The surface to be bound is strongly basic, with lysines, arginines and histidines crowded around small nonpolar patches of valine, alanine and proline. A binder has to answer the positive charge with acidic or polar groups and still fill the greasy patches, often with neighboring residues on the same loop. The target is a DUF4365 domain-containing protein from Arthrobacter, and the binder is a nanobody. Both the structures and the outcomes below are computed, not measured: they are what a structure prediction model expects, and real binding may differ.

Target sequence: MEMTVTVASRGPARLPQTARQERYGLAYLSDVCADAGVGVVETRPGEDHYAIDAYVVLPIGLVPVQVKCTTKKFTVRDPKHINWPIEKPWWDKWCENTAPVFILLVHVPEDETTWIDFGSDDLTTHHTAAYWVEVDKTSDSVPTSIDLARSQRFTKDTIQEWQVIYERGIGRP

Starting nanobody sequence: QVQLVESGGGLVQAGGSLRLSCAASGFTVSTVDNYWYRQAPGKEREWVAAIELVNGDTEYADSVKGRFTISRDNAKNTVYLQMNSLKPEDTAVYYCYVLLSEDYWGQGTQVTVSA

Predicted structure:
Amino acid sequence: MEMTVTVASRGPARLPQTARQERYGLAYLSDVCADAGVGVVETRPGEDHYAIDAYVVLPIGLVPVQVKCTTKKFTVRDPKHINWPIEKPWWDKWCENTAPVFILLVHVPEDETTWIDFGSDDLTTHHTAAYWVEVDKTSDSVPTSIDLARSQRFTKDTIQEWQVIYERGIGRP
Amino acid sequence: QVQLVESGGGLVQAGGSLRLSCAASGFTVSTVDNYWYRQAPGKEREWVAAIELVNGDTEYADSVKGRFTISRDNAKNTVYLQMNSLKPEDTAVYYCYVLLSEDYWGQGTQVTVSA
Repeated sequence: MEMTVTVASRGPARLPQTARQERYGLAYLSDVCADAGVGVVETRPGEDHYAIDAYVVLPIGLVPVQVKCTTKKFTVRDPKHINWPIEKPWWDKWCENTAPVFILLVHVPEDETTWIDFGSDDLTTHHTAAYWVEVDKTSDSVPTSIDLARSQRFTKDTIQEWQVIYERGIGRP
Repeated sequence: QVQLVESGGGLVQAGGSLRLSCAASGFTVSTVDNYWYRQAPGKEREWVAAIELVNGDTEYADSVKGRFTISRDNAKNTVYLQMNSLKPEDTAVYYCYVLLSEDYWGQGTQVTVSA
């Protein structure tokens, strides 16, 4: 006689907000890369001591990307820039990398239930804006913050721009 | 091609109301922050209001806070500025503005508030 085990009905376990943001930021990078027709390799947990979350896979090599996903409110009074704080241990690790390093800032709403709008029609909207900047390894000192240009949006077209920067940075003509 | 076209300006008595519209083409208004600026004769262009793309948060210049409201209608690809309790010092050309790869300004719409 087989005993039927009744599993108690529980709602799904919920990741902490910071883990949800990290997962969402990496997923957004992957979605844009898929739209651009390129692959992504994520760094395993515990193997991110070089402060790189992912690599964009291009014929010319693996392009290192640090992904920051934030719900932080940015003032819109400055139409040109977002100011993002920098932590010295991460900056030092990026500067040690001999390849160009990119920072991807993925901005999402404070209310995580609104990150993705599944619409009543046939469209899904990600309430997300992403911006990027290349780490400036020529700085005399570790900055306490960096400016990301609001015009420097991360889109599928960005991948080609990163390829050009990466090729130049590794000494290819 | 990116275009911004303002409308809804005009002459109004102090204490009155107007609603400005900024019809956008060549991009989707919900994909960028949207701004209203104004320029009075002989003065520099000044920021009036903004609506942030991710959260829809709004910010206003102190001189208009509580009287002006920025909003957008994504279905019409249009940004609005509702101006209430207008004062003579609100007289200016009003411009909508976005930053894409470069700055884009509308042609402006004149608002004149008579005493």

Numbering runs sequentially along each chain, so the nanobody positions do not follow an antibody numbering scheme.

On the target, a loop from T71 to K80 supplies K72, K73, R77 and K80 along with V76 and P79. Beside it lie H107, V108, P109 and A129, with R150, S151 and R153 at another edge. In the starting nanobody, CDR2 does most of the work: V54 and L53 cover the nonpolar patch, while D57 and E59 face the basic loop. CDR1 contributes T31, D33 and Y35, and CDR3 contributes Y97, L99 and D103. Each candidate below is compared with the parent sequence, meaning the best design so far.

## D33M

The first candidate carries a single CDR1 edit, D33M. It is expected to be a weaker binder, so the parent sequence stays as it is. In the parent, D33 forms a salt bridge with the target's R150. Methionine cannot form one, and the model does not place the new side chain with confidence. A likely reason for the loss is that a nonpolar side chain is a poor neighbor for an arginine.

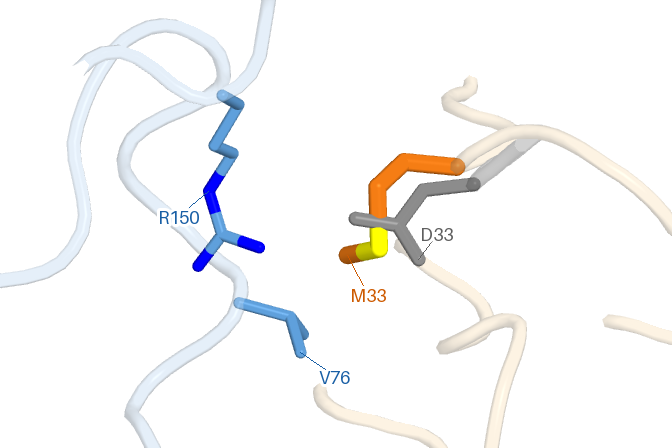
Close-up of D33M, with the old side chain in gray, the new one in orange and the target's V76 and R150 in blue. In every panel, a dashed line is a polar contact in that particular model; the text goes by what most predictions agree on, which may be fewer bonds.

## V54M

This candidate changes one residue in the middle of CDR2, V54M. The edit is predicted to be deleterious and is not kept. V54 sits against H107, V108, P109 and A129 of the target, a largely nonpolar contact. Methionine is nonpolar too, so polarity is not the issue; its greater length may simply suit this spot less well than compact valine. The predicted position of M54 is uncertain, which leaves that as a guess.

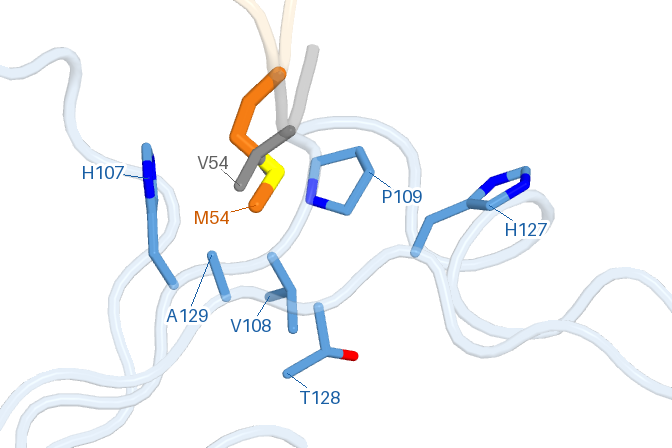
Close-up of V54M beside the target's H107, V108, P109, H127, T128 and A129.

## D57Q, E59D and D103E

Three edits arrive together here: D57Q and E59D in CDR2, and D103E in CDR3. The combination is predicted to weaken binding, and the parent sequence is retained. Before the edits, D57 pairs with K73 and D103 with K80, both through salt bridges. E59 hydrogen-bonds to T75 and to the backbone of V76, and also lies against both residues. None of the three replacements has a dependable modelled position. The shorter acid at 59 may not reach as well, but the grouping does not show which edit is responsible.

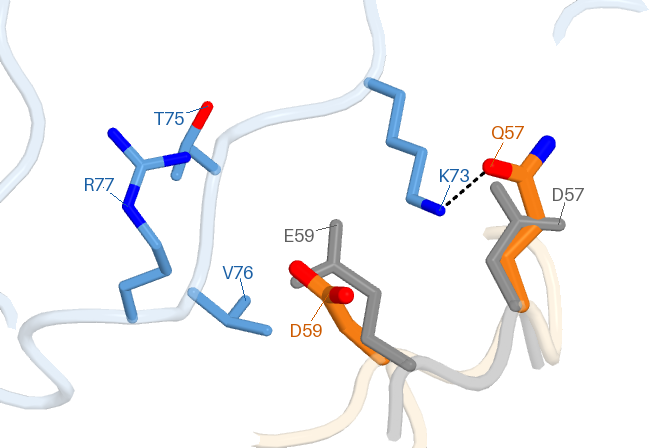
Close-up of D57Q and E59D beside the target's K73, T75, V76 and R77.

## E59L

Now position 59 is edited alone, E59L. A predicted loss follows, and glutamate stays. The parent's E59 hydrogen-bonds to T75 and to the backbone of V76, and leucine's side chain can do neither. It could in principle still offer nonpolar contact to V76, but the model gives no firm placement for it. The loss of the acid's hydrogen-bonding ability is the probable cause.

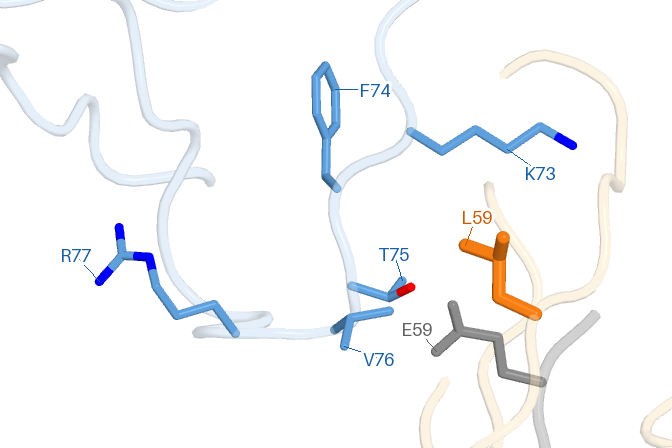
Close-up of E59L beside the target's K73, F74, T75, V76 and R77.

## E52D, V54E and D103E

This candidate combines two CDR2 edits, E52D and V54E, with D103E in CDR3. Together they are predicted to be deleterious, so none is carried forward. E52 rests on V76 in the parent, V54 covers the H107, V108, P109 and A129 patch, and D103 pairs with K80. The new side chains cannot be located reliably. Putting a charge where valine meets nonpolar groups is a plausible source of trouble, although the other two edits may contribute.

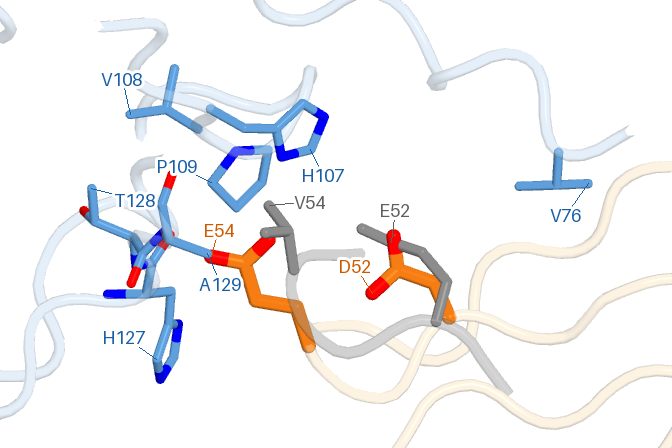
Close-up of E52D and V54E beside the target's V76, H107, V108, P109, H127, T128 and A129.

## L53Y and L99D

One edit falls in CDR2, L53Y, and one in CDR3, L99D. The pair is expected to be a weaker binder than the parent sequence, which remains in place. L53 lies against A129 of the target, while L99 touches K80, R150 and S151. Neither new residue settles into a confident position. An acid at 99 might look attractive beside a lysine and an arginine, yet any such benefit does not show in the prediction. With two edits at once, the loss cannot be assigned to either.

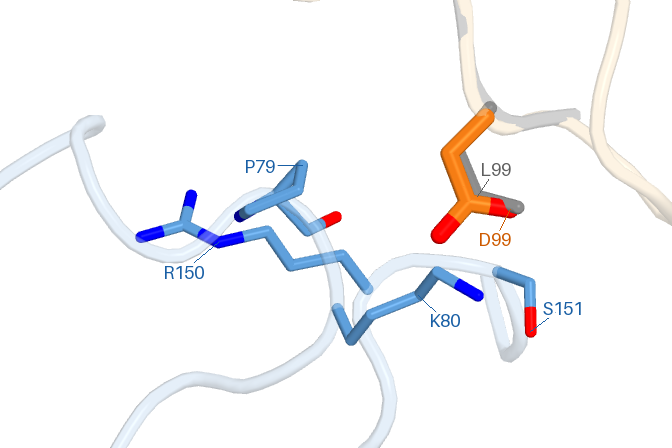
Close-up of L99D, laid onto the earlier design's pose, beside the target's P79, K80, R150 and S151.

## L100N

The next edit, L100N, is next door in CDR3. It is predicted to be neutral, and the parent sequence is left unchanged. L100 makes only marginal contact with the target's S151, and N100 makes no lasting contact at all. Since the side chain contributes so little at the interface, exchanging a nonpolar group for a polar one probably has little to disturb.

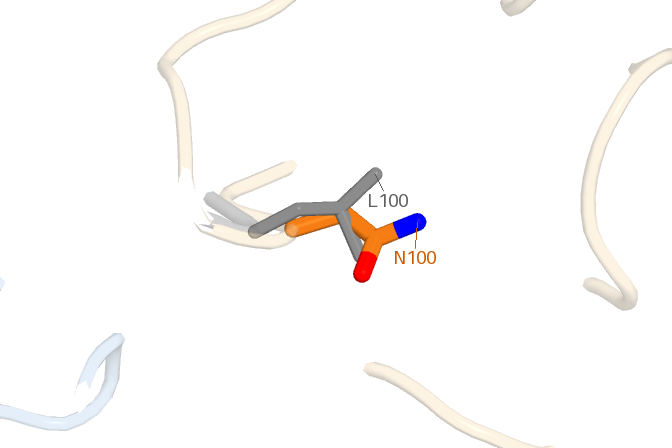
Close-up of L100N, where no target residue is close enough to be drawn.

## A50R, V54S and S101P

Three positions change in this candidate: A50R and V54S in CDR2, and S101P in CDR3. The set is predicted to weaken binding and is dropped. A50 is a small residue resting on V76, V54 fills the nonpolar patch, and S101 only grazes S151. All three replacements are left without a trustworthy pose. Arginine brings bulk and positive charge to a basic site, and serine gives up valine's nonpolar surface; either could hurt, and the candidate does not separate them.

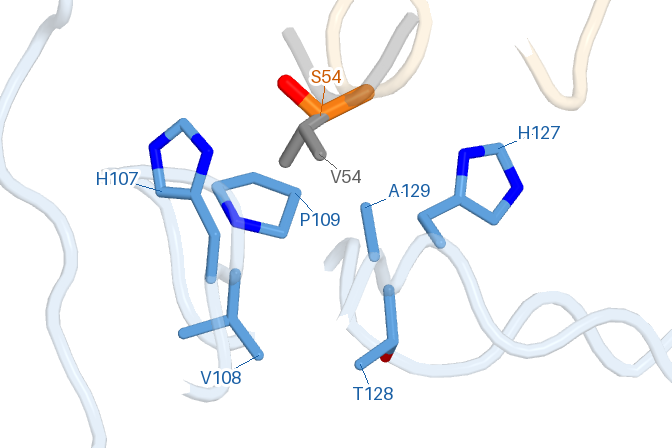
Close-up of V54S, laid onto the earlier design's pose, beside the target's H107, V108, P109, H127, T128 and A129.

## E59H

Position 59 is edited alone once more, this time E59H. The change is predicted to be deleterious, and the parent keeps its glutamate. Histidine can form hydrogen bonds, but the model does not confidently restore those that E59 makes with T75 and the V76 backbone. It also lacks glutamate's negative charge, which is probably useful on a loop rich in lysine and arginine.

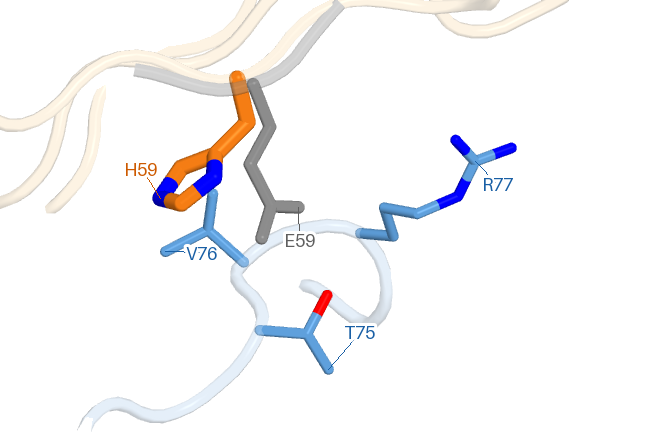
Close-up of E59H, laid onto the earlier design's pose, beside the target's T75, V76 and R77.

## L99D

Here L99D is tested without a companion edit. It is expected to be a weaker binder, so leucine remains at 99. This shows that the aspartate is enough by itself to produce a predicted loss, though it says nothing about L53Y separately. L99 lies along K80, R150 and S151, and D99 has no confident placement there. Aspartate is smaller and charged, so the likely cost is the loss of leucine's nonpolar bulk.

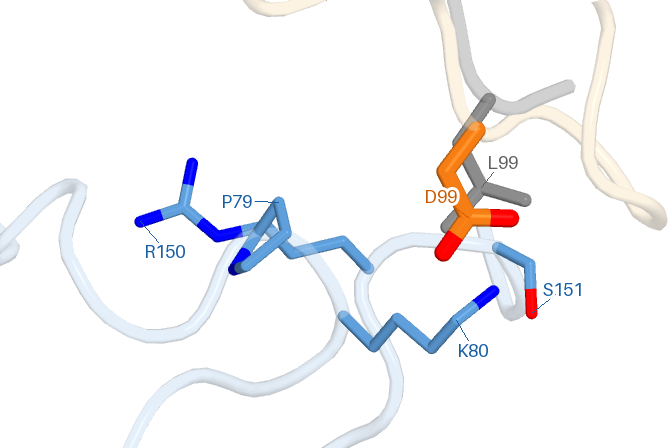
Close-up of L99D beside the target's P79, K80, R150 and S151.

## N55Q

This candidate makes one CDR2 edit, N55Q. It is predicted to be beneficial, and Q55 enters the parent sequence. The listed contacts are the same before and after: the side chain lies against P109 and hydrogen-bonds to the backbone of E110. Those contacts therefore do not explain the gain. Glutamine has the same amide group on a longer side chain, and the extra reach may help it fit.

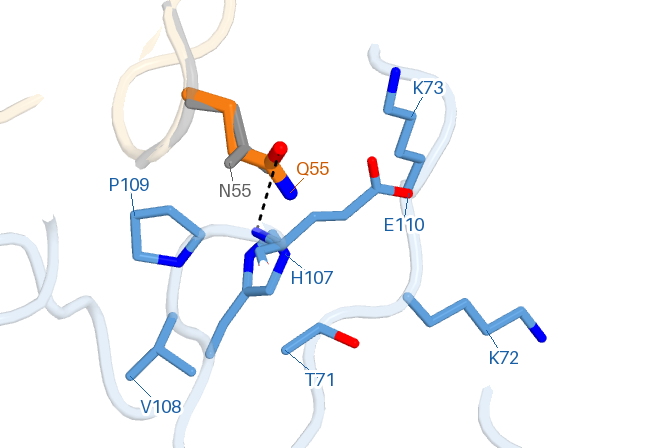
Close-up of N55Q beside the target's T71, K72, K73, H107, V108, P109 and E110.

## S101K

With Q55 in place, the next edit is S101K in CDR3. It is predicted to strengthen binding, and K101 joins the parent sequence. The contacts offer no explanation. Serine and lysine both do little more than brush S151, and elsewhere E59 loses a hydrogen bond to the backbone of R77. A lysine would not be an obvious choice against a basic surface, so the cause of this gain is best left open.

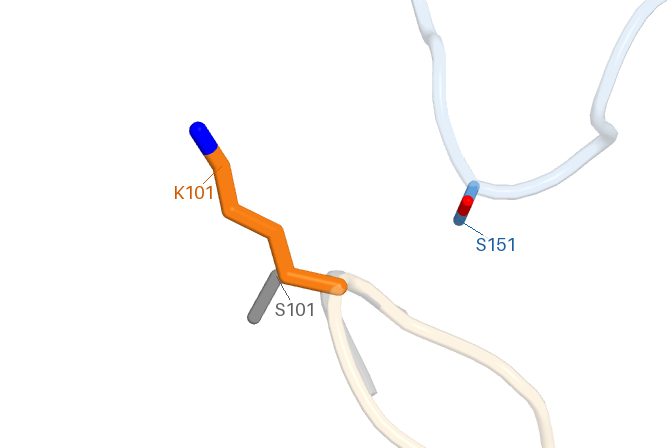
Close-up of S101K beside the target's S151.

## D33N and Y35H

Two CDR1 edits are made together, D33N and Y35H. The pair is predicted to be beneficial, and both are carried forward. The salt bridge between D33 and R150 disappears, and N33 instead lies against V76. H35 keeps the contacts of Y35 with V76 and P79 but gives up its hydrogen bond to the V76 backbone. E59 regains its bond to the backbone of R77. Asparagine is close to aspartate in size and still polar, which may be why the charge can be spared, but neither edit can be credited alone.

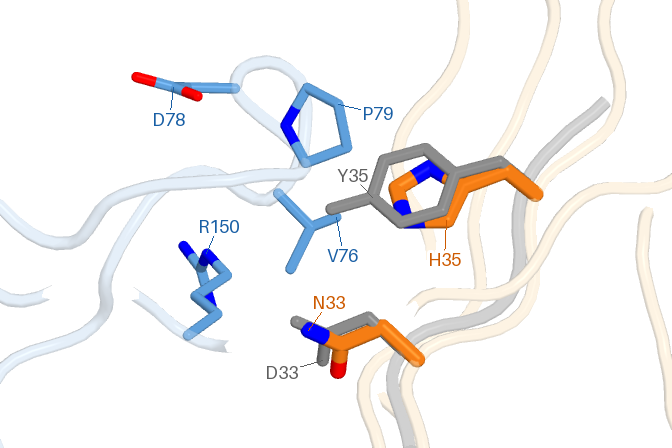
Close-up of D33N and Y35H beside the target's V76, D78, P79 and R150.

## L99S

Position 99 is edited again, now L99S on the updated parent sequence. A predicted loss results, and L99 stays. Leucine's contacts with K80, R150 and S151 shrink to a faint touch on P79 and K80. Serine is small and polar, so it probably leaves uncovered the surface that leucine fills.

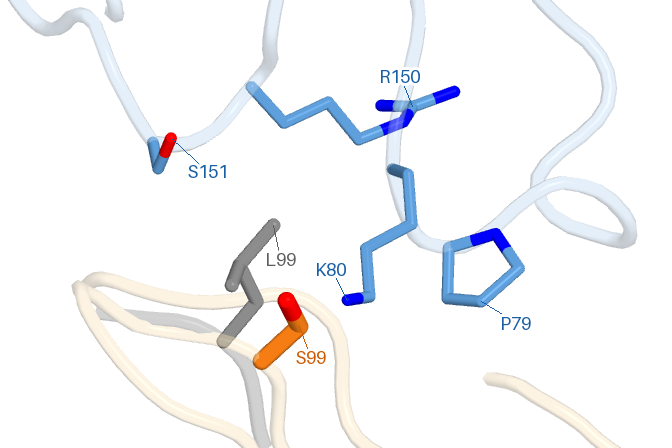
Close-up of L99S beside the target's P79, K80, R150 and S151.

## T31N, D57H and Y97W

This candidate has one edit in each CDR: T31N, D57H and Y97W. Together they are predicted to strengthen binding, and all three become part of the parent sequence. N31 keeps the backbone hydrogen bond to R153 and adds one from its side chain. H57 replaces the salt bridge to K73 with packing against that lysine and a hydrogen bond to the backbone of F74. W97 covers K80 as well as P79, as its larger aromatic surface would allow.

There are changes beyond the edited positions. Q55 now lies against K73 and hydrogen-bonds to H107 and to the backbone of V108. In exchange, E59 loses its bond to the R77 backbone, and D103 loses its salt bridge with K80. The gain belongs to the group, since nothing here isolates one edit.

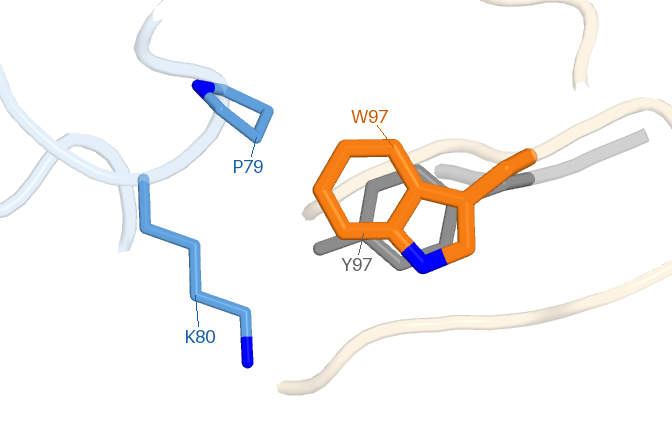
Close-up of Y97W beside the target's P79 and K80.

## V54N

The CDR2 center is edited alone, V54N. A large predicted loss follows, and valine is kept. V54's contacts with H107, V108, P109 and A129 give way to a single one with H127. Other contacts go too: the N31 side-chain bond to R153, H35 against V76, and the Q55 bond to the backbone of T71. A polar amide is probably a poor substitute for valine against this nonpolar patch.

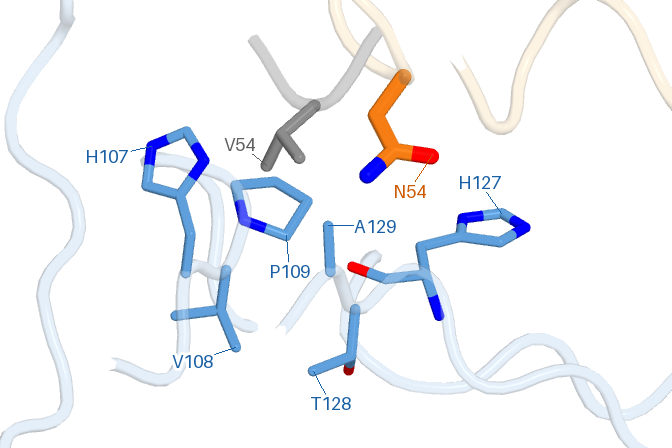
Close-up of V54N beside the target's H107, V108, P109, H127, T128 and A129.

## N31S

In CDR1, this candidate makes the edit N31S. It is predicted to be neutral, so N31 simply stays. Serine preserves the backbone hydrogen bond to R153 but not the one made by asparagine's side chain. That extra bond therefore seems to add little to the predicted strength.

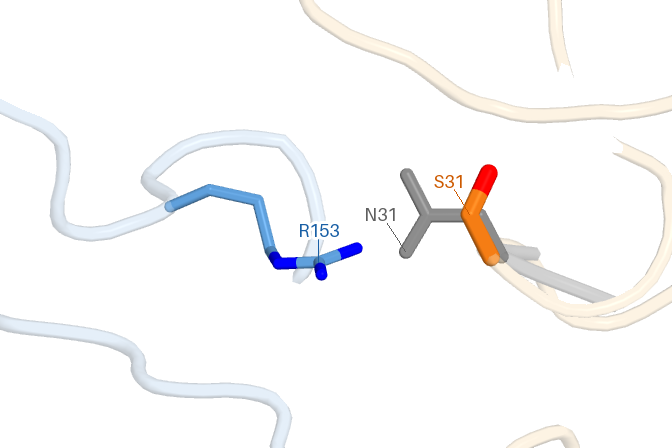
Close-up of N31S beside the target's R153.

## L53K

The last candidate edits CDR2 with L53K. It is predicted to be strongly deleterious, and the parent sequence keeps L53. Leucine rests on A129, while lysine has no confident position. A positive charge in place of a nonpolar side chain probably fits badly on a surface already so basic.

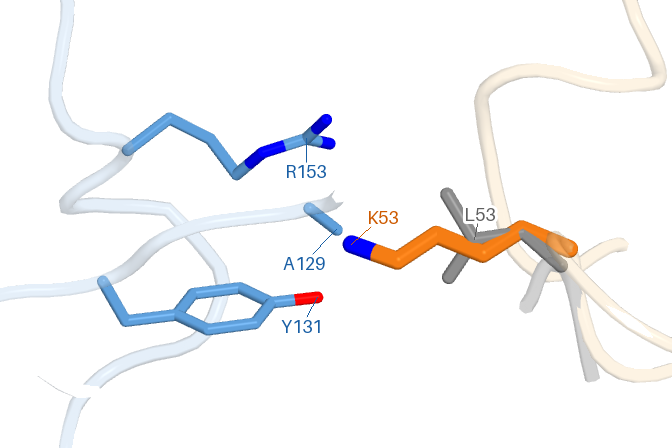
Close-up of L53K, laid onto the earlier design's pose, beside the target's A129, Y131 and R153.

## The final design

The overall best is the parent sequence that emerged from T31N, D57H and Y97W, which also carries N55Q, S101K, D33N and Y35H. It is predicted to be a far stronger binder than the starting nanobody, with a confidently modelled interface.

Final nanobody sequence: QVQLVESGGGLVQAGGSLRLSCAASGFTVSNVNNHWYRQAPGKEREWVAAIELVQGHTEYADSVKGRFTISRDNAKNTVYLQMNSLKPEDTAVYYCWVLLKEDYWGQGTQVTVSA

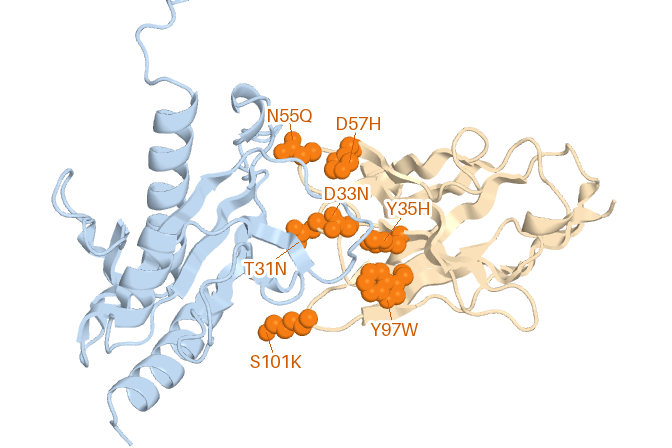
The whole final complex, with the target in pale blue, the binder in pale orange and the side chains that differ from the start as orange spheres.

## What this target wants from a binder

The predictions favor a CDR2 that is nonpolar at its center and polar or acidic around it. Position 54 calls for valine: methionine and asparagine each weaken predicted binding alone, and glutamate and serine appear only in losing combinations. Position 53 favors leucine. Lysine there is strongly unfavorable, while tyrosine was tried only alongside a harmful edit.

Position 59 should remain glutamate, which bonds to T75 and V76 and, in the final model, forms a salt bridge with R77. Leucine and histidine both lose, and aspartate remains unresolved because it came with other edits. Glutamine is favored over asparagine at 55, where the final model shows it bonding to several backbone groups and to H107.

In CDR3, position 99 needs leucine's nonpolar bulk, since aspartate and serine each cost predicted strength even with K80 and R150 nearby. Tryptophan at 97 and histidine at 57 look promising, but their gain is shared with T31N. At 31, asparagine and serine are about equal. In CDR1, asparagine at 33 with histidine at 35 works as a pair, whereas methionine at 33 does not.

Not every acid matters equally: the salt bridges made by D33, D57 and D103 are all gone from the final model, despite its predicted improvement. Position 100 tolerates a polar swap, and K101 helps for reasons the contacts do not reveal. Above all, the predictions advise against putting polar or charged side chains at 53, 54 or 99, and against giving up the glutamate at 59.